Scientist: The target is an isochorismatase family protein from an unclassified Arthrobacter.
Target sequence: MRGEHRGPADALAGHRPSHRFRPPRFDHAFFPLHPNNPGSAFKDIITGTPDLLVRKNVNSSFHGTPDLHAWLQENDIRELVVCGITTNHCCETTARVGGNLGYRVYFPLDATHTFDRTDPDGQNIPAAVLSRISGVNLHEEFATVVTTSDLLERSTQIPAR
Starting minibinder: SDINVIIANPDGSPSGLLDANGEPTPVRVLRFLLDDSPRGRRDRRRVRRVLDGRLAVVEELRR

A model of the two together, with the target as the first chain:
């Protein structure tokens, strides 16, 4: 029975924020975004040439293809920054696995995002609550929860806590 | 030591499991140095752009 609702119609909701990314609303498709706004072009994800592209269909980026852990080891990388969507699924899972594998993981919580979710009793749980709790679960156990400013501040490394 | 940024592609599903075409979600891994070298200073600016760009994408999705 559930197959009908999970089909293409659900996927169509993901197309609303097409390639145009800016402070203005994309859900207001009839409101003109600033198509020539230089700030919007700079705020698109401009990582068009990544050093590694991993593809995954589970929450952990370590469980996709190619093998992220092998690549990190090959390149002598021991410190990771995890950001993206969602805070409490892909980001948290990747941070947990990275911590378990012995990486020093930094989790700039403000550089992640999540959405409201319904708990098993049918109550709506706000995204902000889920985000905060992800930080609580990760901090000093799997990762160092920071802000973007903490990450970029000062010389070469995030200051010791 | 090097710091990497892992970015889940926001043009897929919100959970990041599959993209809009039902294919595995891409994750971009970027290599950075965050030291005082000339490369490290450049990479700090680059990291800021990447993280700021993701924030703009999130604001678009909430709209």
């Amino acid at each position: 029975m559930r197959g009908e609702h999970r089909g293409p119609a659900d996927a169509l909701a993901g197309h609303r924020p097409s390639h145009r990314f800016r402070p203005p609303r994309f859900d207001h498709a009839f409101f003109p975004l600033h198509p020539n706004n230089p700030g919007s072009a700079f705020k698109d994800i401009i990582t068009g040439t990544p050093d590694l592209l991993v593809r995954k269909n589970v929450n952990s980026s370590f469980h996709g293809t190619p093998d992220l852990h092998a690549w990190l080891q090959e390149n002598d990388i021991r410190e990771l920054v995890v950001c993206g969507i969602t805070t409490n699924h892909c980001c948290e899972t990747t941070a947990r696995v990275g911590g378990n594998l012995g990486y020093r993981v930094y989790f700039p919580l403000d550089a992640t995002h999540t959405f409201d979710r319904t708990d098993p009793d049918g109550q709506n749980i706000p995204a902000a609550v889920l985000s905060r709790i992800s930080g609580v679960n990760l901090h000093e156990e799997f990762a160092t929860v920071v802000t973007t400013s903490d990450l970029l501040e000062r010389s070469t490394q995030i200051p010791a806590r | 030591s090097d710091i990497n940024v892992i970015i889940a592609n926001p043009d897929g599903s919100p959970s990041g499991l599959l993209d809009a075409n039902g294919e595995p979600t891409p994750v971009r891994v970027l290599r950075f140095l965050l030291d005082d070298s000339p490369r490290g200073r450049r990479d700090r600016r680059r990291v800021r752009r990447v993280l700021d760009g993701r924030l703009a994408v999130v604001e678009e999705l909430r709209r």
All structures and binding outcomes here come from computation, not measurement.

Would N4V hurt how this binder sticks to the target?

Colleague: No, it's predicted to help a great deal. Asn4, in the binder's first strand, only grazes the target's Glu79. Valine nestles against the target's Trp71, Leu72, Ile77 and Leu80, and its backbone pairs with Glu79 and Val81. The pose shifts, and binder Ala8 gains backbone bonds too. A greasy, strand-favoring residue probably helps anchor this strand. The mutant becomes the incumbent.

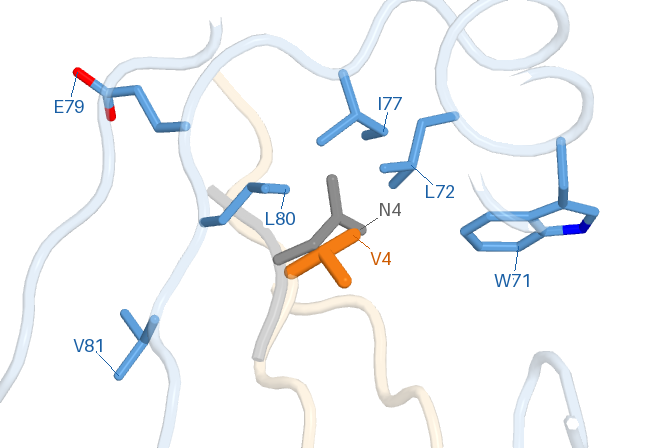
N4V near the target's Trp71, Leu72, Ile77 and Leu80, with the old side chain gray, the new one orange and target residues blue. The close-ups each come from a single predicted structure, whose polar contacts are dashed; the description keeps to bonds found in a majority of the models.

Scientist: Is the R54V version a better binder than the incumbent?

Colleague: Yes, it's predicted to be better. Arg54, in the binder's helix, hydrogen-bonds to the target's Asp110 backbone and touches Ala111. Valine gives up that bond, keeps Ala111 and adds Cys83, while the pose moves again. A compact nonpolar group seems to suit this spot. R54V is carried forward.

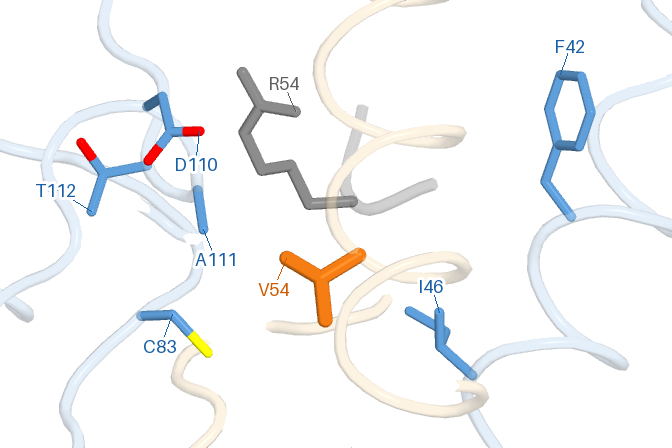
R54V with the target's Cys83, Asp110 and Ala111.

Scientist: How would you classify the effect of T25D on binding?

Colleague: Sharply decreased, in the prediction. Thr25, in the binder's second strand, bonds to the target's Lys56 through both backbone and side chain. The mutant has no reliable pose, so there are no new contacts to explain the drop. Aspartate's poor fit to strand geometry is one possibility. The incumbent stays.

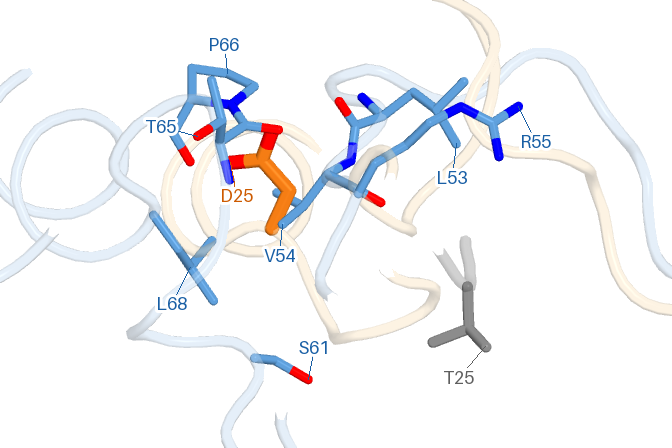
T25D, laid onto the earlier design's pose, near the target's Leu53, Val54 and Arg55.

Scientist: If the V5A mutant were built, would it beat the incumbent?

Colleague: Probably not; it's expected to fall short. Val5, in the binder's first strand, rests on the target's Val81, which alanine hardly reaches. Lost packing and a weaker strand preference may both matter. We keep valine.

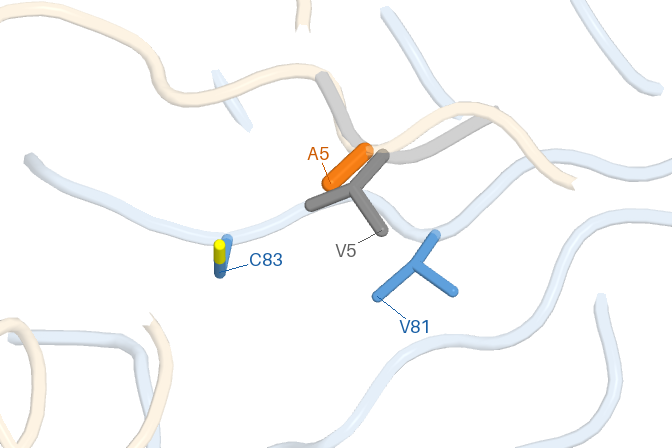
V5A beside the target's Val81 and Cys83.

Scientist: Would L51N hurt binding?

Colleague: Yes, it's predicted to hurt badly. Leu51, in the binder's helix, lies against the target's Thr148, Leu151 and Leu152. Asparagine hydrogen-bonds to the target's Asp110 and Thr148 in a shifted pose, but loses both leucines. Those bonds apparently can't repay the lost hydrophobic contact, so Leu51 stays.

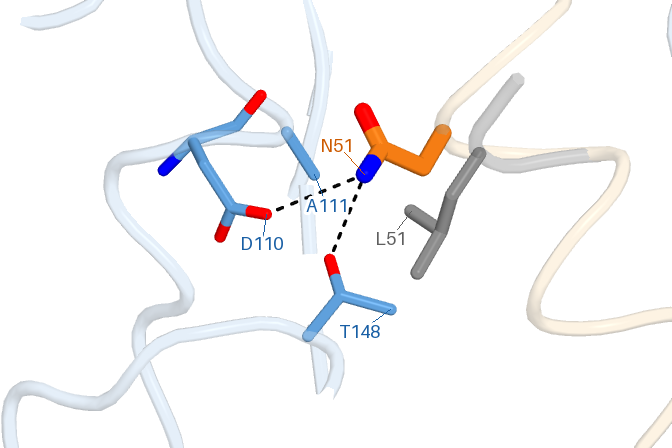
L51N near the target's Asp110, Ala111 and Thr148, with the old binder laid onto the new pose.

Scientist: Is the P24A version better than the incumbent?

Colleague: No, they're modelled as on par. In the binder's second strand, either residue makes a backbone hydrogen bond to the target's Arg55 and touches Arg55 and Lys56. The proline ring seems dispensable, but the substitution isn't adopted.

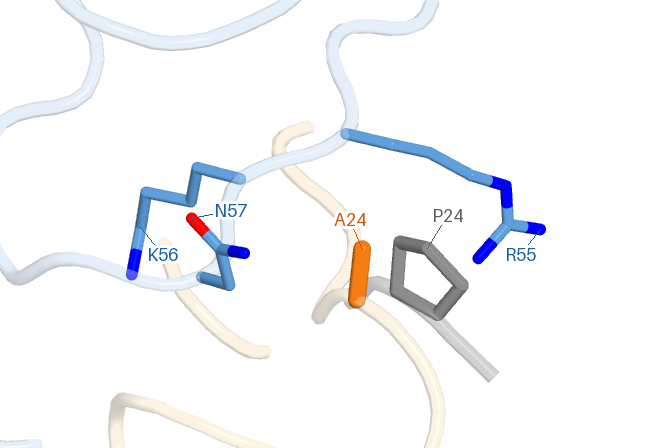
P24A alongside the target's Arg55, Lys56 and Asn57.

Scientist: With G12L, is binding increased, decreased or unchanged?

Colleague: Essentially unchanged, by prediction. Gly12, in a binder loop, just brushes the target's Ile85 and Phe115. Leucine settles against the target's Leu33 and Ile85, but binder Pro14 loses the target's Phe115, among other changes. Gains and losses may cancel, and the incumbent holds.

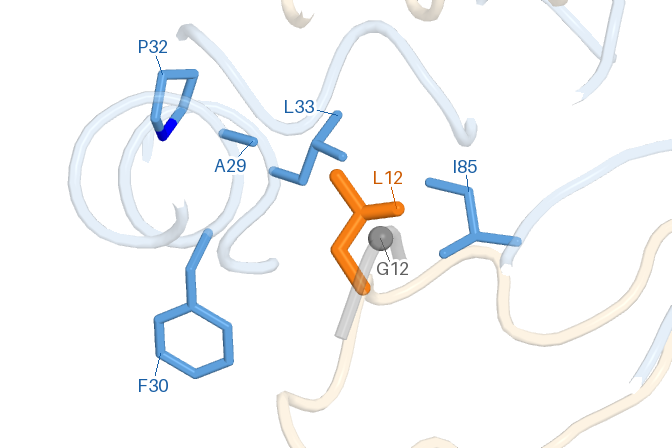
G12L with the target's Pro32, Leu33 and Ile85.

Scientist: Would a D11N/P14G/T25R mutant beat the incumbent?

Colleague: Probably not; they're expected to be even. In the binder's loop, position 11 skims the target's Leu33 either way, while Gly14 gives up proline's packing against the target's Phe26, Phe31 and Phe115. In the second strand, Arg25 keeps only the backbone pairing with the target's Lys56. The individual effects can't be separated, but threonine's extra bonds don't look essential, so their loss alone is unlikely to explain T25D. None of these is kept.

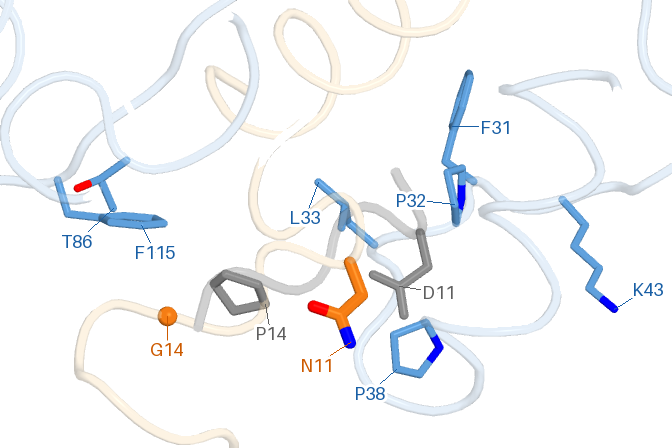
P14G and D11N near the target's Phe31, Leu33 and Phe115.

Scientist: Would L17F weaken binding?

Colleague: No, the prediction shows no real effect. Leu17, in a binder loop, touches the target's Asn57 and Val58; phenylalanine retains only Val58. Binder Asp19 gains a salt bridge to the target's Arg55, yet nothing improves overall, so leucine remains.

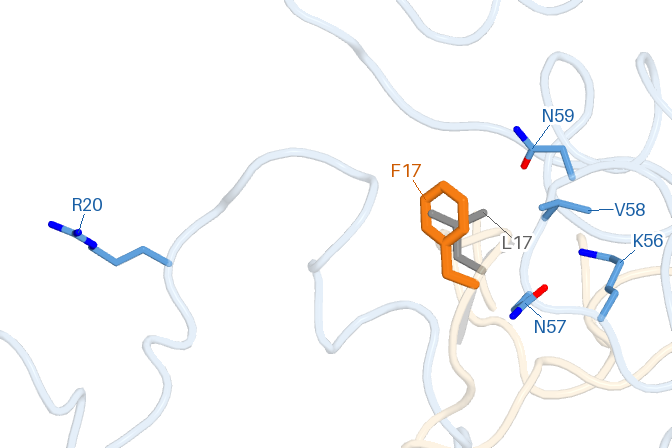
L17F next to the target's Asn57, Val58 and Asn59.

Scientist: Does I6Y make a better binder than the incumbent?

Colleague: No, it's predicted to be a far poorer one. Ile6, in the binder's first strand, contacts the target's Leu80. Tyrosine keeps the backbone pairing with the target's Val81 and Cys83 but reaches toward Ser61, Val82 and Thr94 instead. Binder Val4 and Ile7 also lose packing, suggesting that the bulky ring unsettles the strand. Ile6 stays.

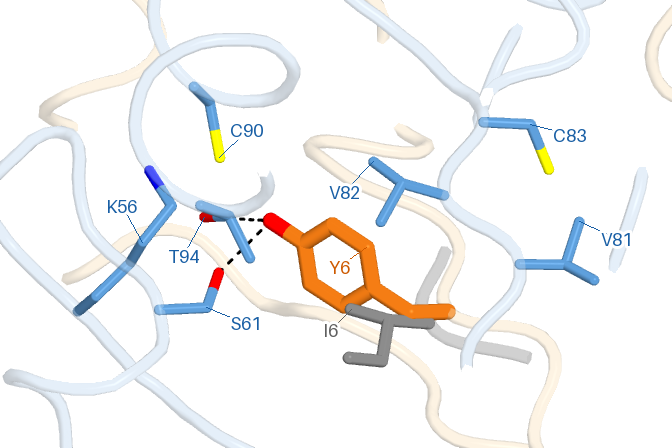
I6Y among the target's Ser61, Val82 and Thr94.

Scientist: How would you classify D2I?

Colleague: Predicted binding is decreased. Asp2, early in the binder's first strand, has only glancing contact with the target's Ile77 and Glu79. Isoleucine sits on the target's Val81, the pose shifts, and binder Val4 loses the target's Trp71. The added hydrophobic residue may pull the strand out of register. We keep aspartate.

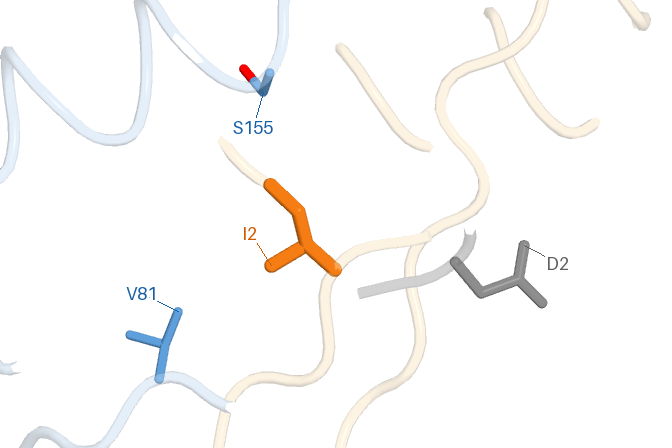
D2I with the target's Val81 and Ser155, the old binder laid onto the new pose.

Scientist: If V4N were built, would it beat the incumbent?

Colleague: Probably not; it's expected to bind less well. Restoring asparagine to the binder's first strand removes the packing against the target's Trp71, Leu72, Ile77 and Leu80, along with the backbone pairing to Glu79 and Val81. This supports Val4 as an anchor, and it stays.

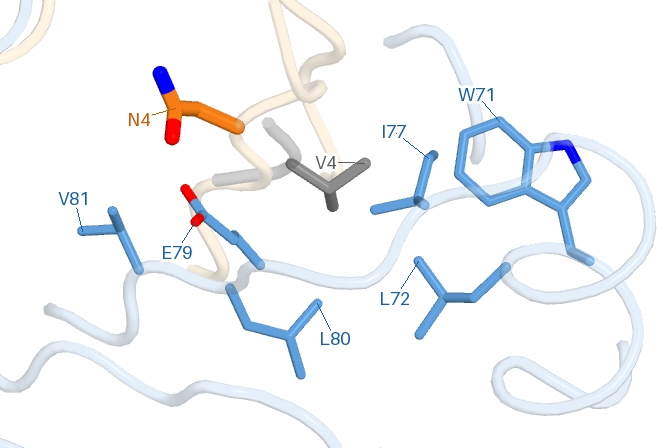
V4N facing the target's Trp71, Leu72, Ile77 and Leu80.

Scientist: Would A8L/G12L/L51M hurt binding?

Colleague: No, it's actually predicted to help. Leu8, in the binder's first strand, keeps alanine's backbone bonds to the target's Cys83 and Ile85 and adds packing against Cys90 and Cys91. In the loop, binder Leu12 meets the target's Phe26, which binder Pro14 loses. In the helix, Met51 preserves leucine's contacts and extends to the target's Val81 and Cys83. Fuller hydrophobic packing is a plausible reason. G12L alone made no difference, but none of the substitutions can be credited individually. This mutant is the new incumbent.

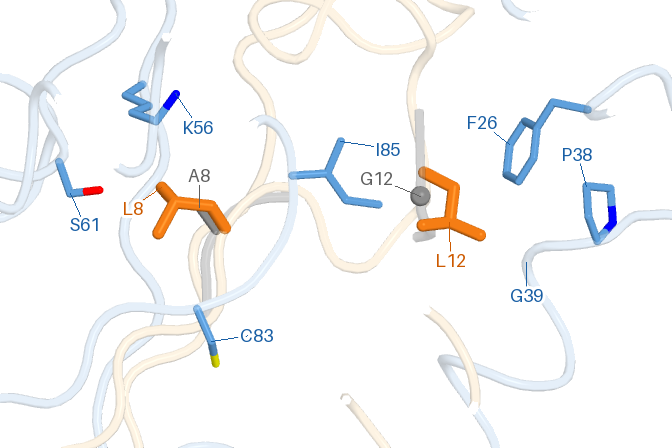
A8L and G12L near the target's Phe26, Cys83 and Ile85.

Scientist: Is the D35F version better than that incumbent?

Colleague: No, they're predicted to be on par. Asp35, in a binder loop, has no lasting contact with the target, and phenylalanine only grazes the target's Pro159. The ring probably finds too little to bury itself against. It isn't carried forward.

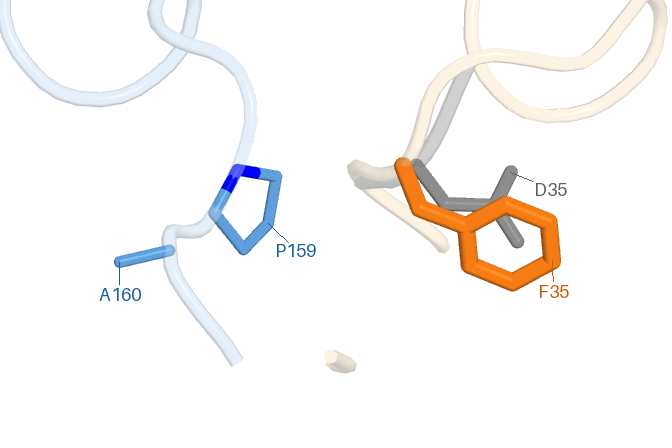
D35F near the target's Pro159 and Ala160.

Scientist: Does V29H leave binding increased, decreased or unchanged?

Colleague: About unchanged, as modelled. Val29, in the binder's second strand, contacts the target's Leu52, Leu68 and Trp71. Histidine trades Trp71 for the target's Val54 and adds hydrogen bonds to Ser61 and the Leu52 backbone. Backbone pairing with the target's Asp51 and Leu52 survives, which may explain the tolerance. Valine stays.

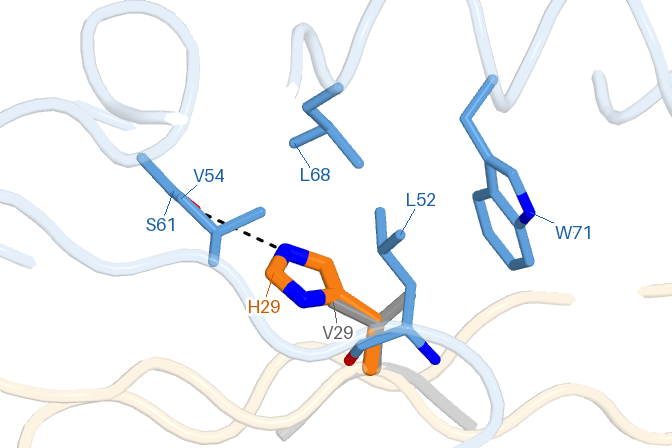
V29H among the target's Leu52, Val54, Ser61, Leu68 and Trp71.

Scientist: Would a V47T mutant beat the incumbent?

Colleague: Probably not; a tie is expected. Val47, in the binder's helix, only skims the target's Leu152 and Ser155, and the similarly shaped threonine still skims Leu152. Little seems to depend on this position, and the incumbent is unchanged.

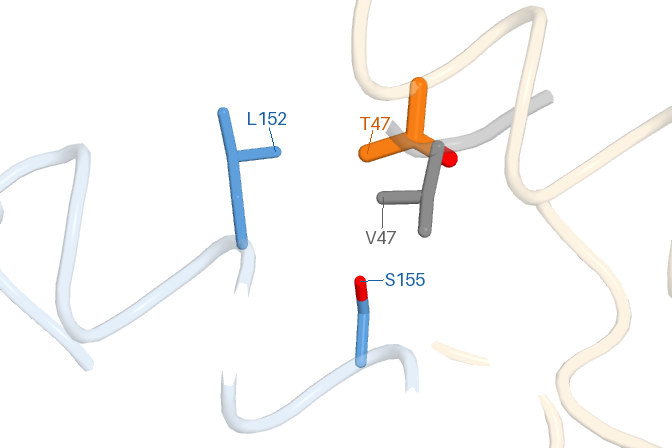
V47T beside the target's Leu152 and Ser155.

Scientist: Would I7M/P26I/V58T hurt binding?

Colleague: Yes, it's predicted to hurt severely. In the binder's first strand, Met7 loosens isoleucine's contact with the target's Cys83. In the second, Ile26 loses proline's faint contact with the target's Leu53, Val54 and Arg55. In the helix, Thr58 loses valine's packing against the target's Ala111, Thr112 and His113. The pose shifts as well. Lost packing is a likely cause, though no single substitution can be blamed. None is kept.

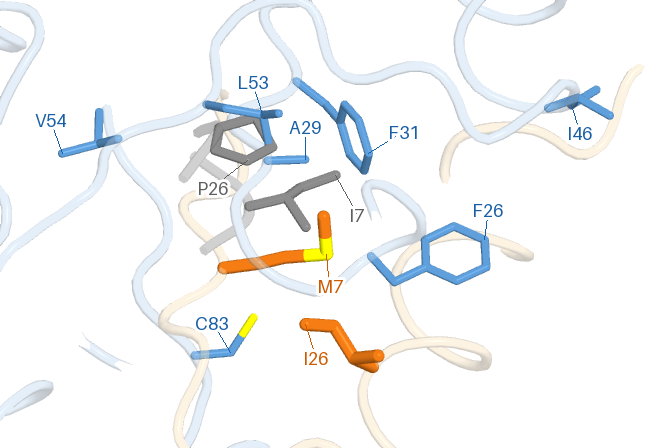
I7M and P26I with the target's Leu53, Val54 and Cys83.

Scientist: Which design comes out best overall?

Colleague: The one carrying N4V/A8L/G12L/L51M/R54V. It's predicted to bind far better than the starting design, and its modelled interface is confident.
Final sequence: SDIVVIILNPDLSPSGLLDANGEPTPVRVLRFLLDDSPRGRRDRRRVRRVMDGVLAVVEELRR

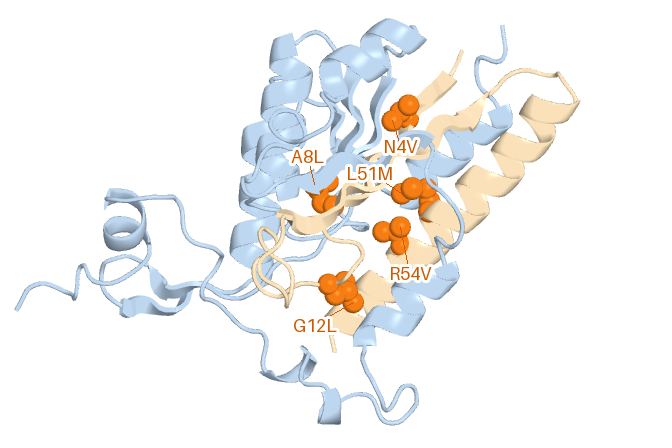
The final complex, with the target pale blue, the binder pale orange and side chains that differ from the start as orange spheres.

Scientist: So what does this target want from a binder?

Colleague: The predictions favor two strands that pair with the target's backbone, supported by hydrophobic packing from a helix. The first strand runs along the target's Glu79 to Ile85. It does best with valine at binder position 4, facing the target's Trp71, Leu72, Ile77 and Leu80, and with branched aliphatic residues at binder positions 5 and 6. The best design also has Ile7 and Leu8 there, though neither was tested alone.

The second strand pairs with the target's Asp51 to Lys56 and tolerates several side-chain changes that preserve the pairing. In the binder's helix, the predictions favor leucine or methionine at position 51, against the target's Thr148, Leu151 and Leu152, and valine at position 54, against the target's Cys83 and Ala111. Binder Val58 may also be worth preserving.

They disfavor asparagine at binder positions 4 and 51, alanine at 5, tyrosine at 6, isoleucine at 2 and aspartate at 25. Larger hydrophobic residues in the binder's loops bring no predicted gain on their own, and new hydrogen bonds appear to be a poor trade for snug nonpolar packing in the helix.